Scientist: A tryptophan on a target loop stands out at this site. The target is a Glyoxalase/Bleomycin resistance-like N-terminal domain-containing protein from Actinomycetes, and the binder is a nanobody, numbered sequentially rather than by an antibody scheme.

Target: MTTIDHVTLEVADPAAAAGFYASLGLEERVRVRSGAPATGFSGFTLSLVASQPSTVDALVAAAVEAGATVLKPASKSLWGYGGVVTAPDGTIVTFASSSKKDTGPATRQVDDVVLQLGVDDVAASRQFYADHGFTVAKSFGRKYVEFDTGAVTLTLNRRKSLAKVAGVDPDGSDAHGVVIGGADGAFTDPDGFRWES

Starting binder: EVQLVESGGGVVQPGRSLRLSCAASGFTFSEYVMHWVRQAPGKGLEWIGWIDPDGKTKYNPSLKSLVTISRDDSTNTLYLQMNSLRAEDTAIYYCARSEPIFFMGPIDYWGKGTLVTVSS

Folding the sequences together gives this model.
Amino acid sequence: MTTIDHVTLEVADPAAAAGFYASLGLEERVRVRSGAPATGFSGFTLSLVASQPSTVDALVAAAVEAGATVLKPASKSLWGYGGVVTAPDGTIVTFASSSKKDTGPATRQVDDVVLQLGVDDVAASRQFYADHGFTVAKSFGRKYVEFDTGAVTLTLNRRKSLAKVAGVDPDGSDAHGVVIGGADGAFTDPDGFRWES
Amino acid sequence: EVQLVESGGGVVQPGRSLRLSCAASGFTFSEYVMHWVRQAPGKGLEWIGWIDPDGKTKYNPSLKSLVTISRDDSTNTLYLQMNSLRAEDTAIYYCARSEPIFFMGPIDYWGKGTLVTVSS
């Protein structure tokens, strides 16, 4: 069973980026190193899952205090609560709760970290990752795949759908600015997403 | 062309049950998350629940004990079973679809709705 321990972001200013993710309690799962950032949409998002709306609000406030720019203000949807920011390094970070109501005091607890990859062909990428030992948790035809990957949850999404939810133009380079850690050996997936042991 | 057509609405007495249907066409029904949403007169939209392609459901907690959503991918049909109807359940009931992503994307198509009137 293949797991993801962390993601490494390739950023222009690693010290600033490291400080940002540390302020959200993510320093173990989100690492940084110097590298060229993506041009346009990087092809992925990080989603932080909270248990309730007030915790989403607290996380968004913490992100803004640490230098993020709000892309979509946190607000109710028909079935949940969420918002989108751009981290100082350019990474799109989403915050979400499937609950529309608070059940306790606000915290800053992040329940799950989700790496959402925007891919060209979800079915082909599903097979690629299955051949590399990843366990499928959910698979919705040619639209969505979720893997059981431990500390960081991996999902495959159609690129245009991912961009739309994030509120950004889907256009961008194939240079994604992220490397995913925890696989057996190094490889690159069909969309150019890189993996390291 | 994407079409969602609800049926089964009408006047029903309090305490009765009603099943609504939504016929889908113009897309691969089995690949989408489907929703029921209602709007009572003079009120905002109230989400009832969704059902994903695996058949897993999630409901508005205030309605959870009163409703059941099911789907039949062989006939491209979404269902809403409602029990113990009350006057406050009078509403236009909409079938809707969304792309499946980790946190569900926005609804991209709505049916025209079917009116349910709960009246003695």

Colleague: All the structures and binding outcomes here are computed, not measured. Each candidate is built on and compared with the incumbent, the best design so far.

Scientist: What is your verdict on Glu31→Asp/Phe103→Gly: help, hindrance or neither?

Colleague: A predicted hindrance. The binder's Glu31, in CDR1, lies against target Gly141 and Lys143 and hydrogen-bonds to the Arg142 backbone. Its Phe103, in CDR3, covers target Val49, Ala96, Ser97 and Ser98. The candidate cannot be placed reliably, so its contacts are unknown.

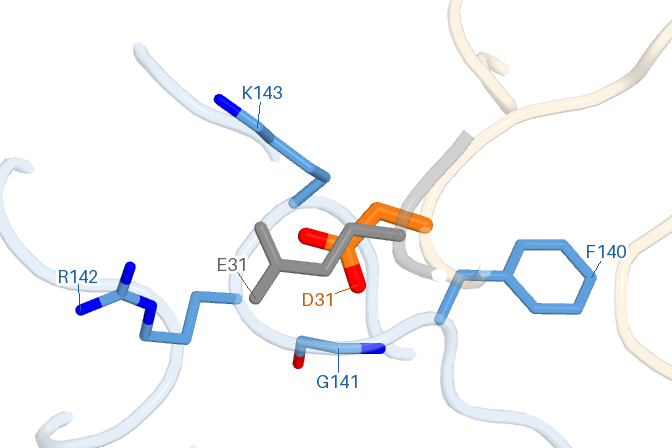
Binder Glu31→Asp near target Gly141, Arg142 and Lys143, with the old side chain gray, the new one orange and target residues blue. Here and below, any dashes link polar atoms that lie close in one sampled model; the text follows the consensus of the predictions, so the two can differ.

Scientist: Is Phe103→Gly alone likely to make the binder stickier?

Colleague: No, likely about unchanged. Glycine keeps none of the ring's contacts steadily, which suggests the ring is dispensable. The starting design remains the incumbent.

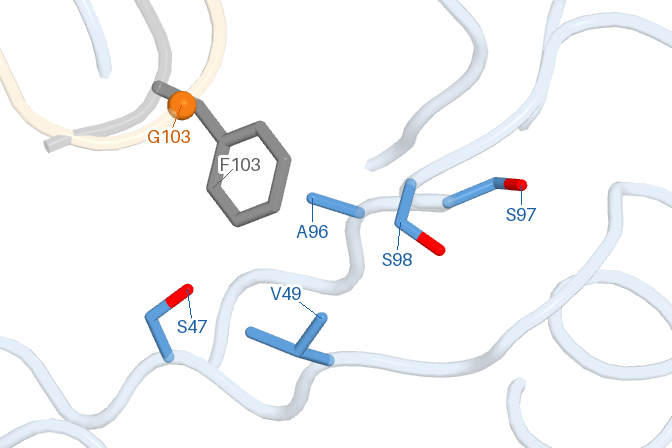
Binder Phe103→Gly near target Val49, Ala96 and Ser98.

Scientist: Before I order Asp52→Met/Ile107→Phe, does it hurt binding?

Colleague: Yes, predicted binding suffers badly. Asp52 in CDR2 rests on target Phe140, and Ile107 in CDR3 on the target's loop tryptophan, Trp79. The larger replacements may crowd those rings, but there is no trustworthy pose to check.

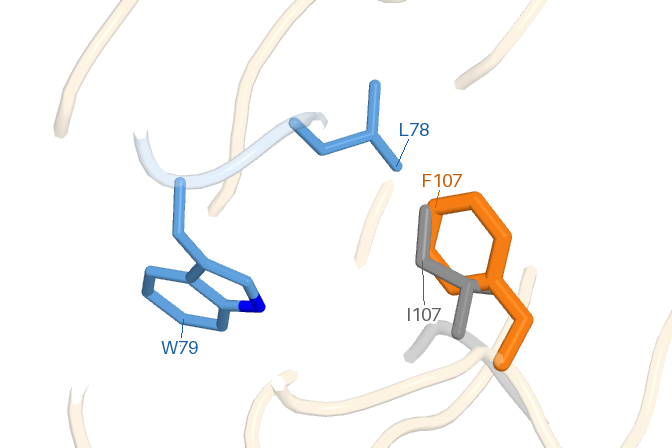
Binder Ile107→Phe near target Leu78 and Trp79.

Scientist: Does Pro53→Leu/Pro100→Leu strengthen the binder's hold?

Colleague: No, modelled binding gets weaker. Both prolines, in CDR2 and CDR3 respectively, touch target Phe140, and Pro100 also meets target Lys143 and Tyr144. Compact, rigid rings may suit this aromatic surface better than leucines, though the new arrangement is uncertain.

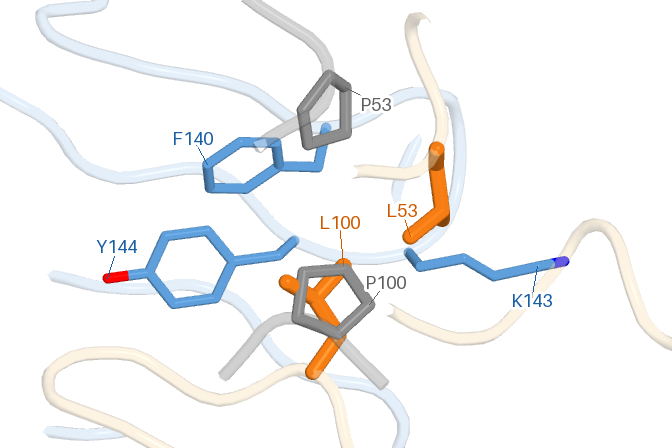
Binder Pro53→Leu/Pro100→Leu near target Phe140, Lys143 and Tyr144.

Scientist: In the model, does Asp54→Gly/Lys56→His tighten or loosen the complex?

Colleague: Neither appreciably, so the incumbent stays. In CDR2, position 54 gives up most of its contact with target Phe140, and position 56 loses its glancing touch on target Lys138. Neither contact appears essential.

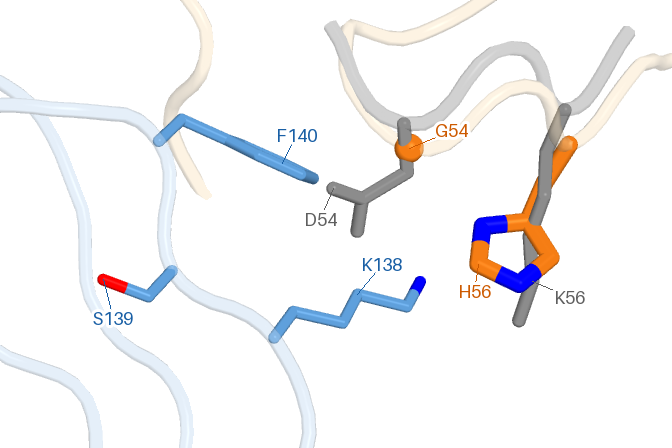
Binder Asp54→Gly/Lys56→His near target Lys138 and Phe140.

Scientist: Is His35→Asn/Phe102→Asn expected to keep, gain or lose binding?

Colleague: Likely to lose a great deal. His35 in CDR1 leans on target Trp79, while Phe102 in CDR3 meets Val49, Val114 and Tyr144 on the target's strands. No dependable pose emerges. Small, polar asparagine probably covers these hydrophobic surfaces poorly, but either substitution could be responsible.

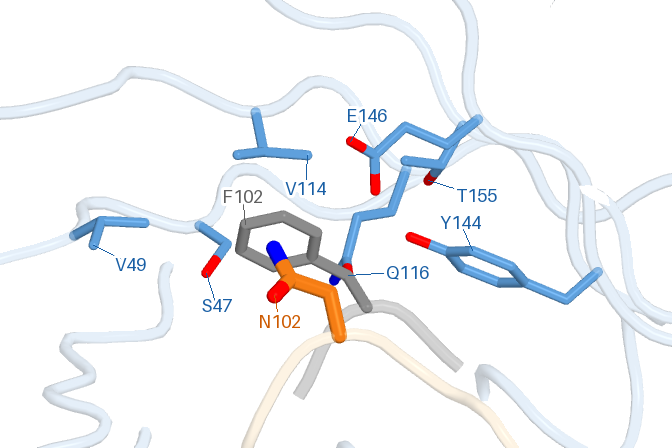
Binder Phe102→Asn near target Val49, Val114 and Tyr144.

Scientist: And your verdict on Glu31→Asp by itself?

Colleague: A hindrance, by prediction, with the binder's placement unresolved. Aspartate keeps the charge but is one carbon shorter, so reaching the target's Arg142 backbone may be what matters. This could also explain the loss when it accompanies Phe103→Gly.

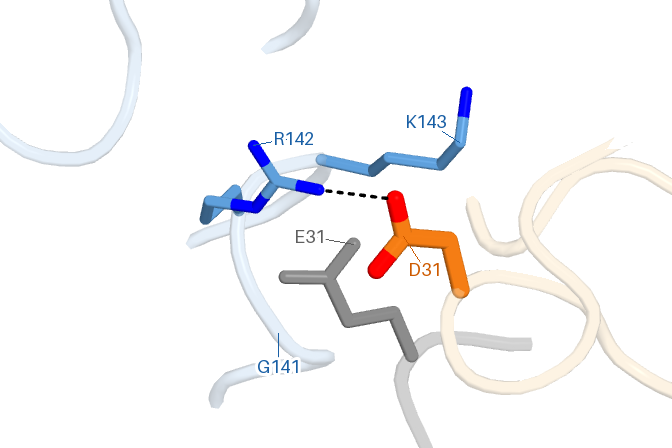
Binder Glu31→Asp near target Gly141, Arg142 and Lys143.

Scientist: Is Lys56→Arg/Pro100→Ala likely to be stickier?

Colleague: No, likely less sticky. Arginine keeps a positive charge near target Lys138, and alanine removes the ring that sits against target Phe140, Lys143 and Tyr144. The new contacts are unclear, but another loss involving the binder's Pro100 casts suspicion on replacing it.

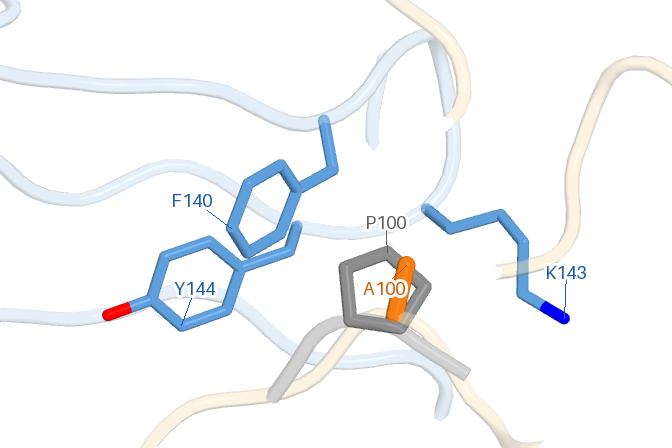
Binder Pro100→Ala near target Phe140, Lys143 and Tyr144.

Scientist: Before Lys58→Gln/Phe103→Ile goes on the order sheet, does it hurt?

Colleague: No, it is predicted to be essentially neutral, and is not carried forward. Lys58 in CDR2 hydrogen-bonds to the backbone of target Ser98, a residue glutamine only brushes. Isoleucine keeps the contacts with target Val49 and Ala96 but drops Ser97 and Ser98.

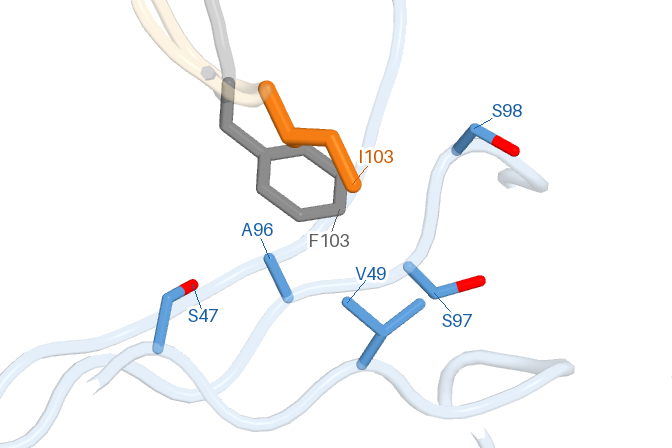
Binder Phe103→Ile near target Val49, Ala96 and Ser98.

Scientist: Does Phe102→Tyr/Phe103→Leu strengthen the hold?

Colleague: Yes, it strengthens computed binding and becomes the incumbent. The binder's Tyr102 keeps target Val114 and trades Val49 and Tyr144 for Glu146, a polar neighbour that may suit its hydroxyl. Its Leu103 still covers target Val49, Ala96 and Ser98. Binder Trp50 and Met104 also gain contacts with target Trp79 and Ala96, respectively. Neither substitution can take sole credit.

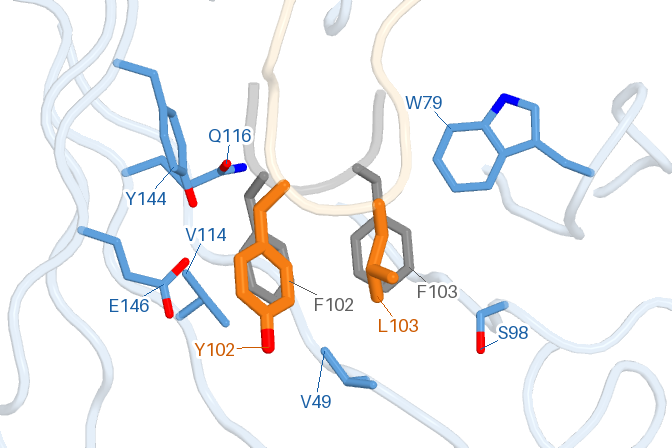
Binder Phe102→Tyr/Phe103→Leu near target Val49, Val114, Tyr144 and Glu146.

Scientist: Does Gly105→His tighten or loosen the modelled complex?

Colleague: It tightens it, and joins the incumbent. This CDR3 glycine hardly reaches target Trp79, whereas histidine sets a ring against it, plausibly explaining the gain. Elsewhere, binder Glu99 switches its salt bridge from target Lys143 to Arg158, and the binder's Pro100 backbone gains a hydrogen bond to target Asn157.

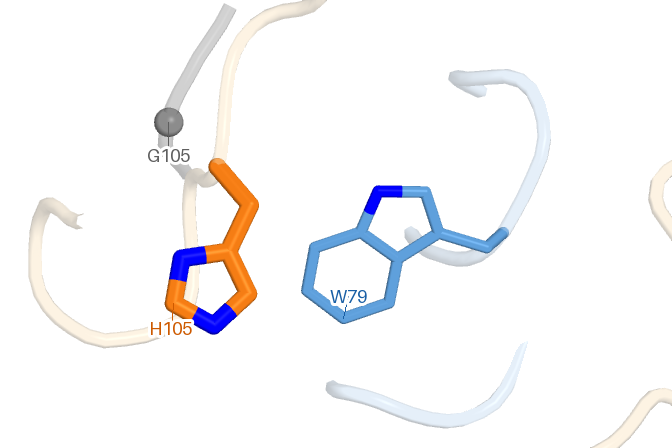
Binder Gly105→His near target Trp79.

Scientist: Should I expect Asp54→Gly/His105→Pro to keep, gain or lose binding?

Colleague: Expect a large loss. Gly54 only grazes the target's Phe140. Proline still contacts target Trp79, but binder Trp50 comes off that ring, and binder Lys58 loses packing against target Ser98. Since Asp54→Gly is tolerated in the earlier pairing, I suspect proline distorts CDR3, though nothing isolates it.

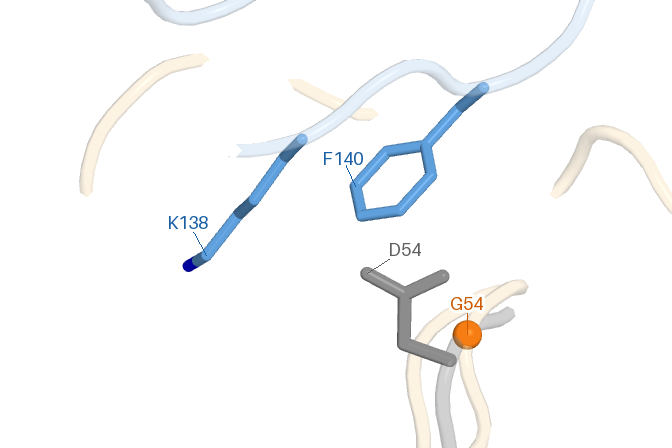
Binder Asp54→Gly near target Lys138 and Phe140.

Scientist: Is Glu31→His/Met104→Trp a help, a hindrance or neither?

Colleague: A severe hindrance in the model. The incumbent's Glu31 has both a salt bridge and a hydrogen bond with target Arg142; histidine loses both and merely skims the surface. The tryptophan in CDR3 keeps methionine's contact with target Val165 and adds Gly82, while binder Trp50, Asp54 and Lys58 lose packing. Lost charge pairing, added bulk or both could be the cause.

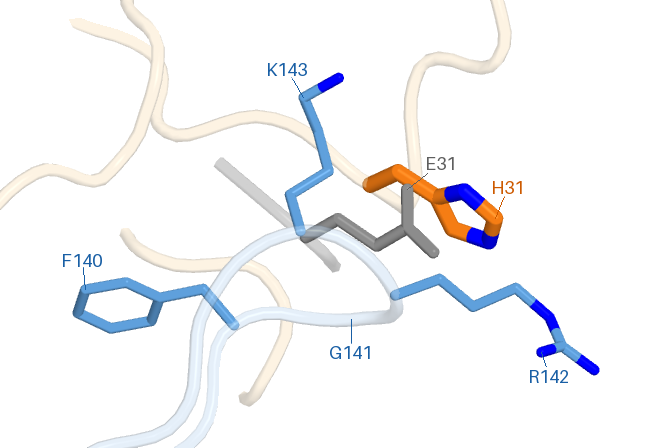
Binder Glu31→His near target Phe140, Arg142 and Lys143.

Scientist: Is Pro100→Asp likely to make the binder stickier?

Colleague: No, likely far less sticky, with no convincing pose. Proline nestles against target Phe140, Lys143 and Tyr144, and burying a carboxylate there is probably costly despite the lysine. Losing the ring's shape would also fit the leucine and alanine results.

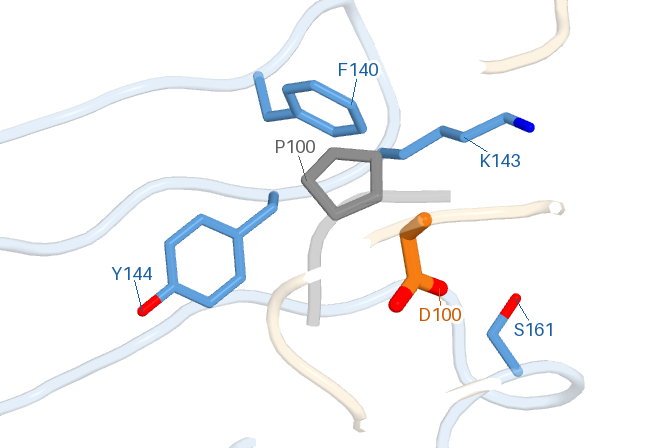
Binder Pro100→Asp near target Phe140, Lys143 and Tyr144.

Scientist: Before I order Lys56→Thr/Met104→Ile, does it hurt binding?

Colleague: No, it is actually predicted to help, and both substitutions are kept. Threonine replaces a like-charge encounter with target Lys138 with a hydrogen bond. Removing the charge may not suffice, given the neutral candidate with histidine there. Isoleucine stays against the target's helical Val165 and adds a backbone hydrogen bond to target Trp79, although binder His35 loses contact with that ring. Either substitution may carry the gain.

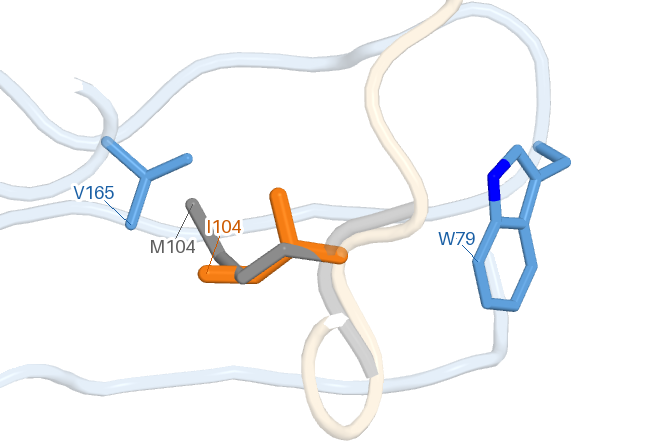
Binder Met104→Ile near target Trp79 and Val165.

Scientist: Which design is best overall?

Colleague: The one carrying Lys56→Thr/Phe102→Tyr/Phe103→Leu/Met104→Ile/Gly105→His. It is predicted to bind far better than the start, with a confidently modelled interface.

Its sequence: EVQLVESGGGVVQPGRSLRLSCAASGFTFSEYVMHWVRQAPGKGLEWIGWIDPDGTTKYNPSLKSLVTISRDDSTNTLYLQMNSLRAEDTAIYYCARSEPIYLIHPIDYWGKGTLVTVSS

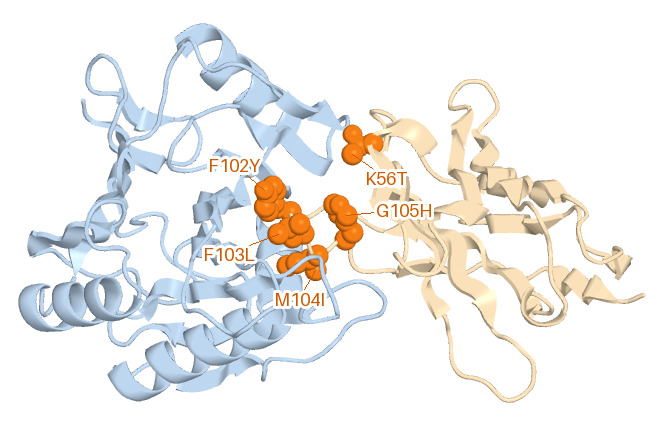
The whole final complex, with the target pale blue, the binder pale orange and side chains that differ from the start as orange spheres.

Scientist: So what does this target want from a binder?

Colleague: The predictions favor rings around target Trp79, supplied by binder Trp47, Trp50 and His105. Along the target's stretch from Phe140 to Tyr144, they favor glutamate's reach and charge at binder position 31 and a compact proline at 100. With the caveat that these substitutions come in pairs, they also favor tyrosine at 102 beside target Val114 and Glu146, aliphatic side chains at 103 and 104, and a small, neutral hydrogen-bonding residue at 56 facing target Lys138.

Binder position 103 looks forgiving, and 54 and 58 may be too. The clearest things to avoid are a shorter acid at 31 and aspartate at 100. Paired results also argue for caution with histidine at 31, other replacements for the prolines at 53 and 100, asparagine at 35 or 102, proline at 105, and extra bulk at 52, 104 or 107.